# Mutations in a minibinder against ribosomal protein bS6m

How can a small helical protein grip a helix and the strand beside it? This site on *Ogataea* small ribosomal subunit protein bS6m mixes nonpolar patches, charged side chains and exposed backbone, and a binder must accommodate them all. Every structure and outcome here is computed, not measured.

Target: MLYELAAIARVANPLAAHVEAKELATTLGKMIIRNNGVVREVIGLGLKPLPKIFKKAGERHFQGSHFVILFDSSSAVQREILRSLKNDPRVIRSFLTKVDDSKNYNAGSSVTRAIKAIKEHGYEKSIPL

Starting 76-residue binder: DNFDIYREFFKEFLEEAREMLEELKKGGYKDREEIEYEFEFLVDNAKSLMRYGGFDDEEVKEIIKLFDEIAEALEQ

Here is the predicted structure of the unmutated complex.
């Protein structure tokens, strides 16, 4: 299942606005990989003022660092991720959308095909390191 | 703009791949379909990491070597 998670992270220091967002996105990506999921992309959207004062974990927030993570997981893992974010004081808000994309997961790959694909990406990609 | 966090995902990916290899060496997996299913997750993560992570040739060779070891263990 392909999911889109949008999150708003608190900002303790406006001069370092992305610290908490990066920490959250890192933790989420590791949880996804650890639990038989795939991290497709993480997109930082920047520091933005909120439309009103949001309260979370006894704190008031006027701005937040926004990011989106696209990932594949089971519905059970996705629900655990969302529950974990709802309980995290660094997360002002979180929104999850199931992406209705029939091209999400290729469950039929053989080990031989998988190794060939990695070699093709590693040696035949034109993108420099 | 993307976050510069794909290096942390690479560390997690390597731990998962090494754990799979160690379980294969121990004979811990009994269902080949389950192993191949889990291996597809590692492959897809490696594709994403290579696309966004900016890995050098030596890092790519390390990934390929590890996947070759897993493939050899699967054929035992």
């Amino acid at each position: 299942m392909l999911y889109e998670l949008a999150a708003i992270a608190r900002v303790a220091n406006p001069l370092a606005a992305h610290v908490e967002a990066k920490e959250l996105a890192t933790t989420l990506g590791k949880m996804i990989i650890r639990n038989n999921g795939v991290v497709r992309e993480v997109i930082g959207l920047g520091l933005k003022p909120l439309p009103k004062i949001f309260k979370k974990a006894g704190e008031r927030h006027f701005q937040g660092s926004h990011f989106v993570i696209l990932f594949d997981s089971s519905s059970a893992v996705q629900r655990e991720i969302l529950r974990s974010l709802k309980n995290d004081p660094r997360v002002i808000r979180s929104f999850l959308t199931k992406v209705d994309d029939s091209k999400n997961y290729n469950a039929g790959s053989s080990v031989t095909r998988a190794i060939k694909a990695i070699k093709e990406h590693g040696y035949e990609k034109s993108i420099p390191l | 703009d993307n976050f510069d966090i794909y290096r942390e995902f690479f560390k997690e990916f390597l731990e998962e791949a090494r754990e799979m290899l160690e379980e294969l060496k121990k004979g811990g997996y009994k269902d080949r379909e389950e192993i191949e299913y889990e291996f597809e997750f590692l492959v897809d993560n490696a594709k994403s990491l290579m696309r966004y992570g900016g890995f050098d040739d030596e890092e790519v060779k390390e990934i390929i070597k590890l996947f070759d070891e897993i493939a050899e263990a699967l054929e035992q």

Each candidate is built on, and compared with, the current lead, initially the starting binder. Mutated positions always belong to the binder.

## 1. Aspartate in place of Ser48

Aspartate in place of Ser48 sends predicted binding downward, and the lead stands. Ser48, in the second helix, hydrogen-bonds to the backbone of target Val39 and Arg40. The candidate has no reliable pose, but a charged carboxylate plausibly suits that strand edge less than a small hydroxyl does.

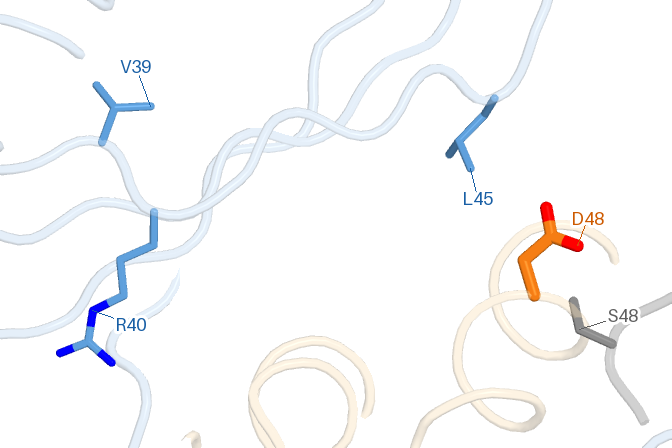
Aspartate in place of Ser48 near target Val39, Arg40 and Leu45, with the old side chain gray, the new one orange and target residues blue. Dashes in these pictures mark polar contacts in a single prediction; the text counts only contacts that most of the models share.

## 2. Arginine in place of Glu38

Arginine in place of Glu38 is predicted to stabilize the complex and is carried forward. Either side chain only grazes target Asn36, so direct contact does not explain the gain. Elsewhere, binder Asp44 now meets target Tyr105 and Asn106, and binder Lys47 meets target Ile118.

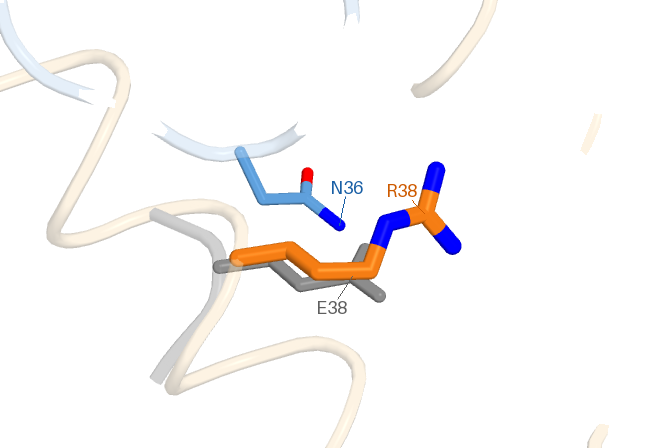
Arginine in place of Glu38, beside target Asn36.

## 3. Tyrosine in place of Asn45

Tyrosine in place of Asn45 sharply reduces predicted affinity and is discarded. Asn45 rests against target Val38 and hydrogen-bonds to the backbone of Gly37 and Val39. No dependable pose emerges with tyrosine, whose ring probably crowds the site and cannot replace the amide's bonds.

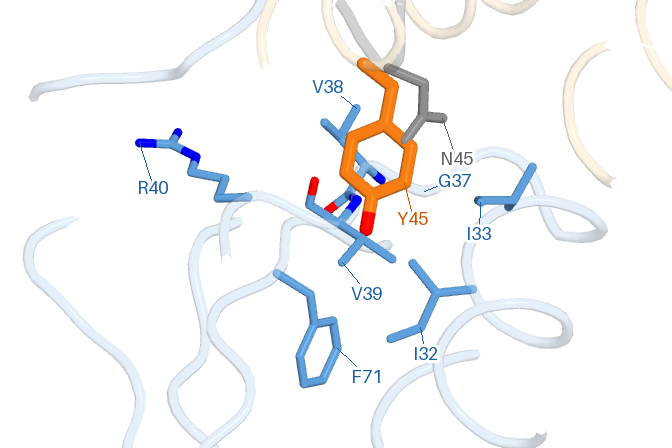
Tyrosine in place of Asn45, laid onto the earlier pose near target Ile33, Gly37, Val38 and Val39.

## 4. Leucine in place of Phe9

For leucine in place of Phe9, the computed verdict is stabilizing, making this the current lead. In the first helix, phenylalanine lies against target Thr26, Gly29, Ile33, Val39 and Val42, whereas leucine touches Gly29, Lys30 and Val39. The smaller side chain may let the helices settle together more easily. Binder Glu40 also gains a hydrogen bond to the backbone of target Ser110, and binder Asp44 a salt bridge to target Arg40.

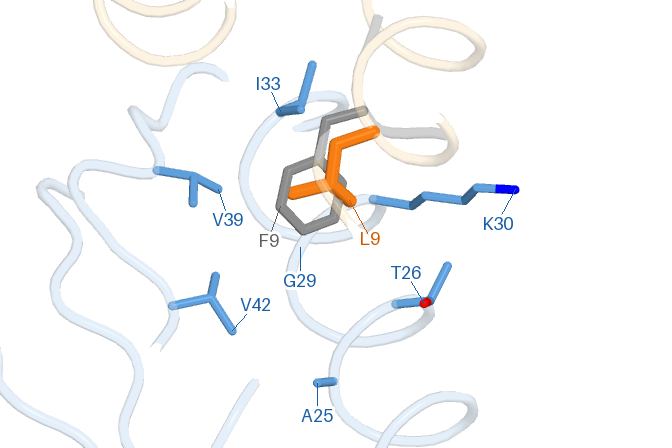
Leucine in place of Phe9, among target Thr26, Gly29, Lys30, Ile33 and Val39.

## 5. Phenylalanine in place of Tyr52

Phenylalanine in place of Tyr52 moves predicted binding in neither direction, so tyrosine stays. Both rings lie against target Glu41, suggesting that the hydroxyl contributes little.

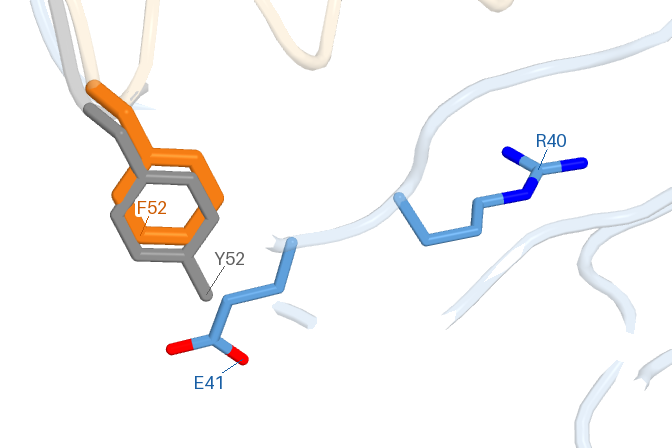
Phenylalanine in place of Tyr52, beside target Arg40 and Glu41.

## 6. Lysine in place of Glu16

Lysine in place of Glu16 leaves the complex about as stable in the model and is not adopted. Lysine keeps glutamate's contact with target Arg34 and adds hydrogen bonds to that residue's backbone and to Asn36. Placing like charges together may offset these, as may the loss of binder Glu40's bond to target Ser110.

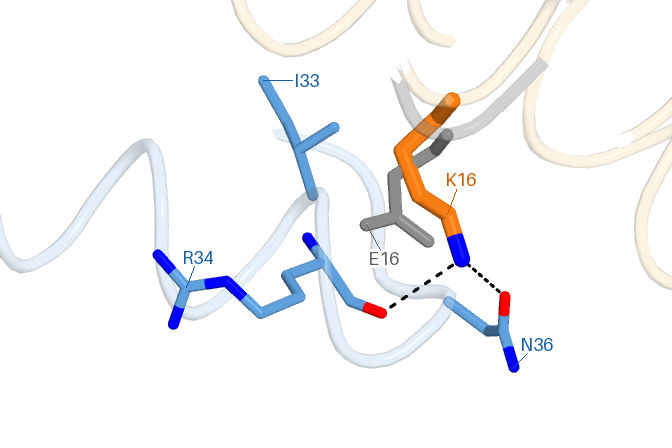
Lysine in place of Glu16, near target Ile33, Arg34 and Asn36.

## 7. Lysine in place of Tyr37

Lysine in place of Tyr37 enhances predicted affinity and joins the current lead. Neither residue touches the target consistently. Binder Ser48 gains contact with target Arg40, but it does so in the neutral candidates 5 and 6 too, leaving the benefit unexplained.

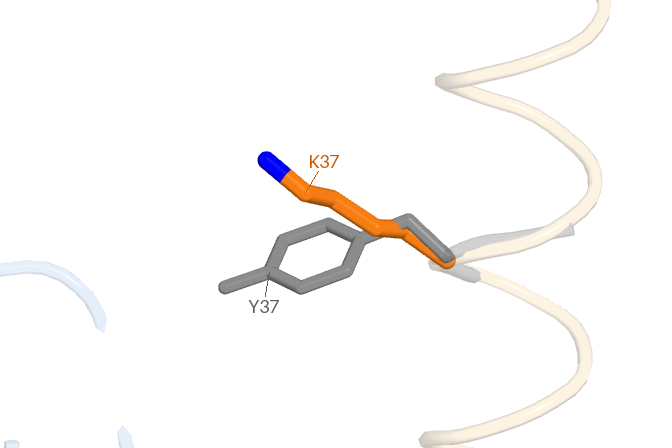
Lysine in place of Tyr37, with no target residue close enough to draw.

## 8. Phenylalanine in place of Asp1

Phenylalanine in place of Asp1 is computed to be destabilizing and is set aside. The binder's N-terminal residue keeps its backbone hydrogen bond to target Gly44, while the ring adds packing against His18, Gly44 and Gly46. These added contacts do not account for the decline.

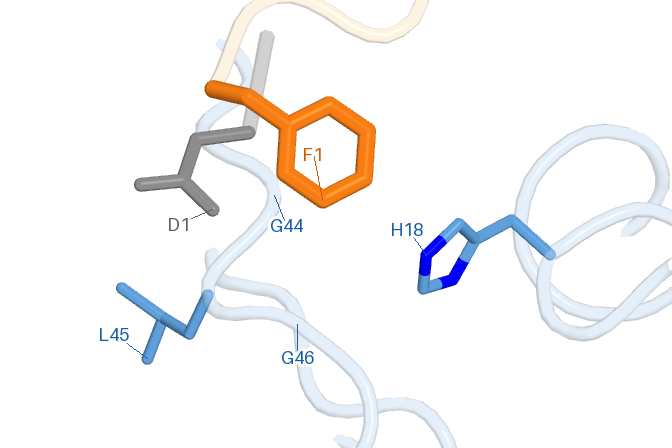
Phenylalanine in place of Asp1, near target His18, Gly44 and Gly46.

## 9. Serine in place of Phe41, valine in place of Ile63

Serine in place of Phe41, with valine in place of Ile63, shifts predicted binding upward, and both are retained. Phenylalanine's packing against target Asn36 and Val38 gives way to a hydrogen bond from serine to the Asn36 backbone. A small polar group may suit this target loop. Position 63, in the third helix, has no stable target contact either way, but the pairing prevents crediting one mutation.

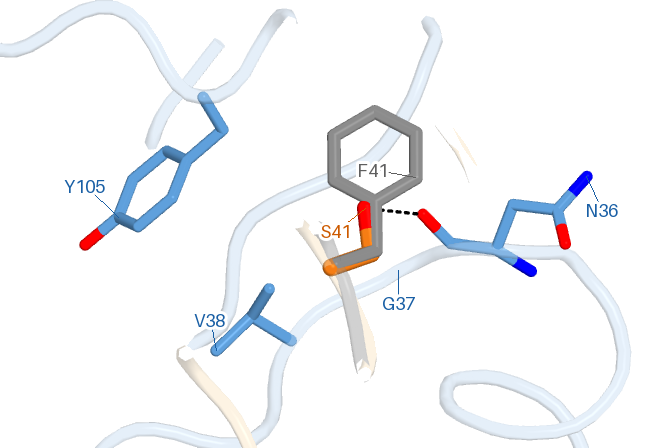
Serine in place of Phe41, near target Asn36, Gly37, Val38 and Tyr105.

## 10. Serine in place of Asp1, proline in place of Phe13

Serine in place of Asp1 and proline in place of Phe13 together stabilize the modelled complex and define the current lead. Ser1 restores the backbone bond to target Gly44, which had lapsed in the preceding lead. Pro13 sits against target Ile33, which phenylalanine only brushed. Binder Arg38 now hydrogen-bonds to the Ile33 backbone, and binder Leu9 trades target Val39 for Thr26. Proline often bends helices and may be reseating this one, though this candidate cannot separate the two mutations.

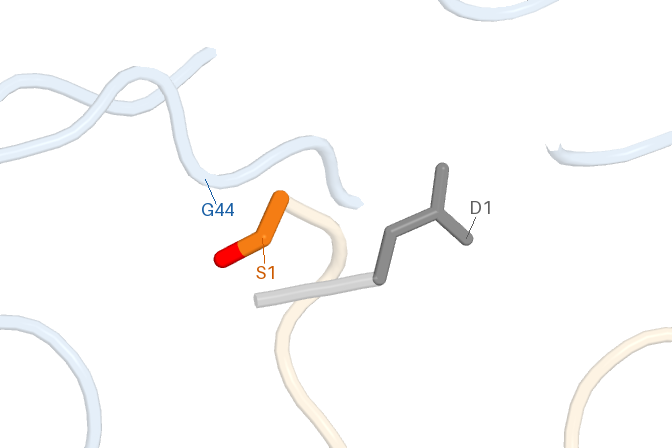
Serine in place of Asp1, beside target Gly44.

## 11. Alanine in place of Tyr52

Alanine in place of Tyr52 greatly reduces predicted affinity and is rejected. Tyrosine covers target Glu41, whereas the alanine candidate cannot be placed with confidence. Since phenylalanine is tolerated, the ring's broad surface appears to be what matters.

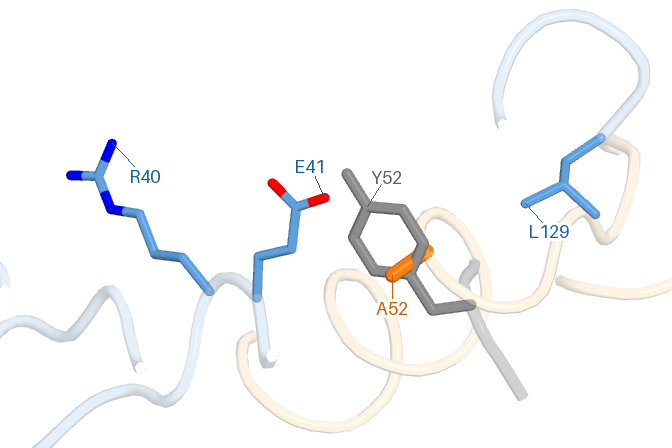
Alanine in place of Tyr52, laid onto the earlier pose near target Arg40, Glu41 and Leu129.

## 12. Aspartate in place of Glu8, glutamate in place of Arg38

For aspartate in place of Glu8 with glutamate in place of Arg38, the computed verdict is strongly destabilizing, and neither is kept. In the lead, Glu8 forms a salt bridge with target Lys30, and Arg38 hydrogen-bonds to target Asn36 and the Ile33 backbone. The candidate yields no trustworthy pose. Aspartate may fall short of the lysine, and glutamate cannot donate arginine's hydrogen bonds, so either could be responsible.

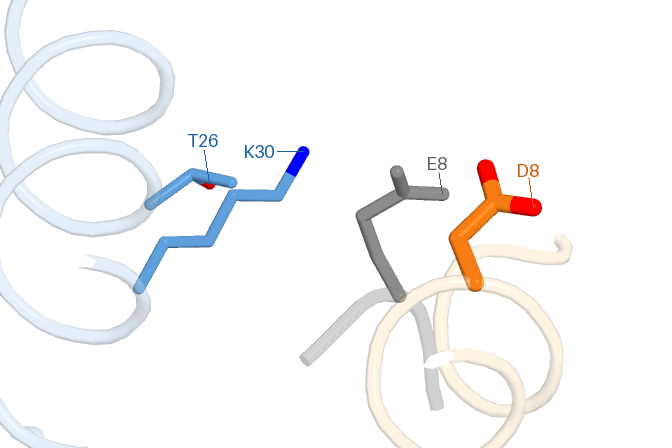
Aspartate in place of Glu8, laid onto the earlier pose near target Thr26 and Lys30.

## 13. Phenylalanine in place of Asp44

Phenylalanine in place of Asp44 drives predicted binding steeply downward, and the lead stands. The ring keeps aspartate's contact with target Val38 and reaches Tyr105, but binder Arg38 loses its hydrogen bonds to target Ile33 and Asn36. The extra bulk may shift the second helix.

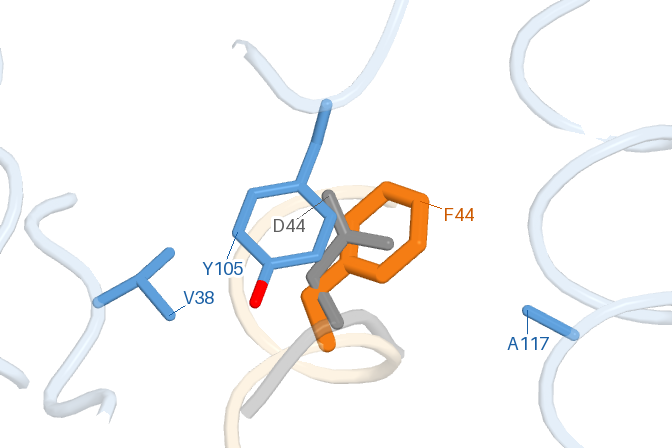
Phenylalanine in place of Asp44, near target Val38, Tyr105 and Ala117.

## 14. Aspartate in place of Ser1

Aspartate in place of Ser1 leaves the modelled complex about equally stable, so serine remains. The backbone bond to target Gly44 gives way to glancing contact with Val42, Ile43 and Gly44. Because this reversion keeps Pro13 at no clear cost, proline probably supplies most of candidate 10's gain.

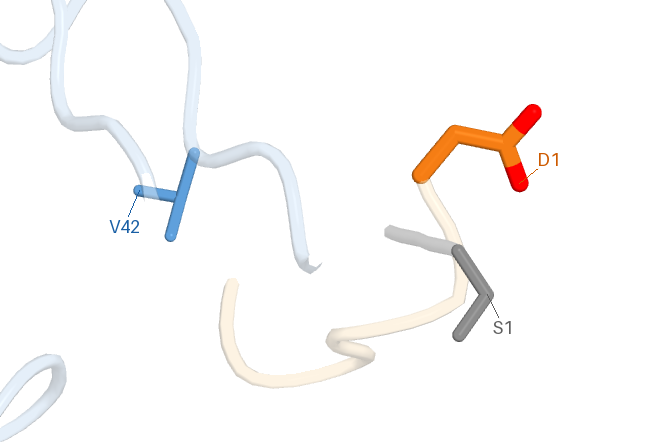
Aspartate in place of Ser1, near target Val42.

## 15. Glutamine in place of Ser41, leucine in place of Asn45

Glutamine in place of Ser41, with leucine in place of Asn45, markedly reduces predicted affinity, and both are dropped. Serine rests against target Asn36 in the lead, while glutamine bonds to that residue's backbone and touches Val38. Leucine preserves asparagine's packing on target Ile33 and Val38 but forfeits the hydrogen bonds to the Gly37 and Val39 backbone. That loss is a likely cause, consistent with candidate 3, although glutamine may contribute.

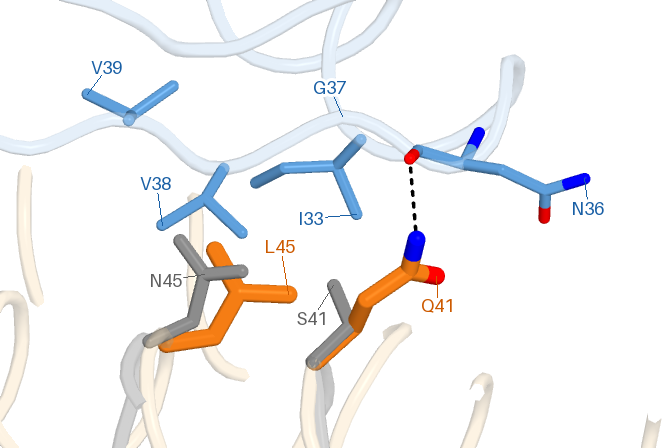
Glutamine in place of Ser41 and leucine in place of Asn45, near target Ile33, Asn36, Gly37, Val38 and Val39.

## 16. Asparagine in place of Ser41

Asparagine in place of Ser41 is predicted to be destabilizing and is not retained. It gains a hydrogen bond to the backbone of target Asn36 and contact with Val38, but binder Arg38 loses its bonds to target Ile33 and Asn36. A side chain larger than serine may displace that arginine.

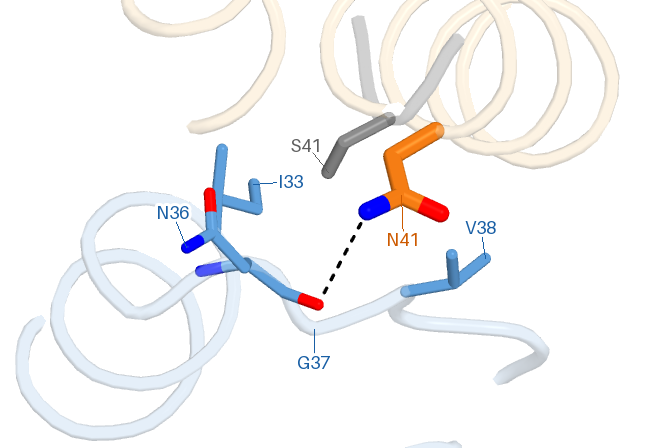
Asparagine in place of Ser41, near target Ile33, Asn36, Gly37 and Val38.

## What the predictions favor

The best design is candidate 10, with a confidently modelled interface and far better predicted binding than the starting binder. It carries Ser1, Leu9, Pro13, Lys37, Arg38, Ser41 and Val63.

Final sequence: SNFDIYRELFKEPLEEAREMLEELKKGGYKDREEIEKRFESLVDNAKSLMRYGGFDDEEVKEVIKLFDEIAEALEQ

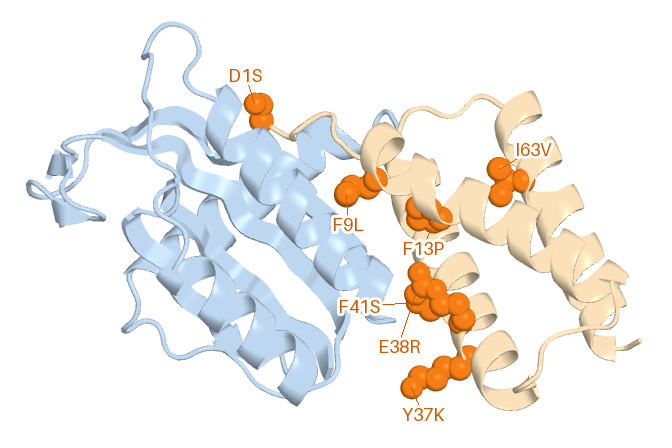
The final complex, with the target pale blue, the binder pale orange and side chains that differ from the start as orange spheres.

Along the target's helix, the predictions favor compact nonpolar binder residues: Leu9 against Thr26, Gly29 and Lys30, and Pro13 against Ile33. Binder Glu8 and Glu12 pair with target Lys30 and Arg34. Binder Phe3, Ile5 and Tyr6, never mutated, gather around target Val42.

Along the target's loop and strand, they favor polar side chains sized to meet exposed backbone: binder Asn45 at target Gly37 and Val39, Ser48 at Val39, and Arg38 at Ile33. Binder position 41 does best with a small serine, and position 52 needs an aromatic ring over target Glu41.

The predictions disfavor phenylalanine at binder positions 1 and 44, aspartate at 48, alanine at 52, a larger amide at 41, and replacing Asn45. Additional contacts alone do not signal improvement, particularly when they come at the expense of hydrogen bonds to the target's backbone.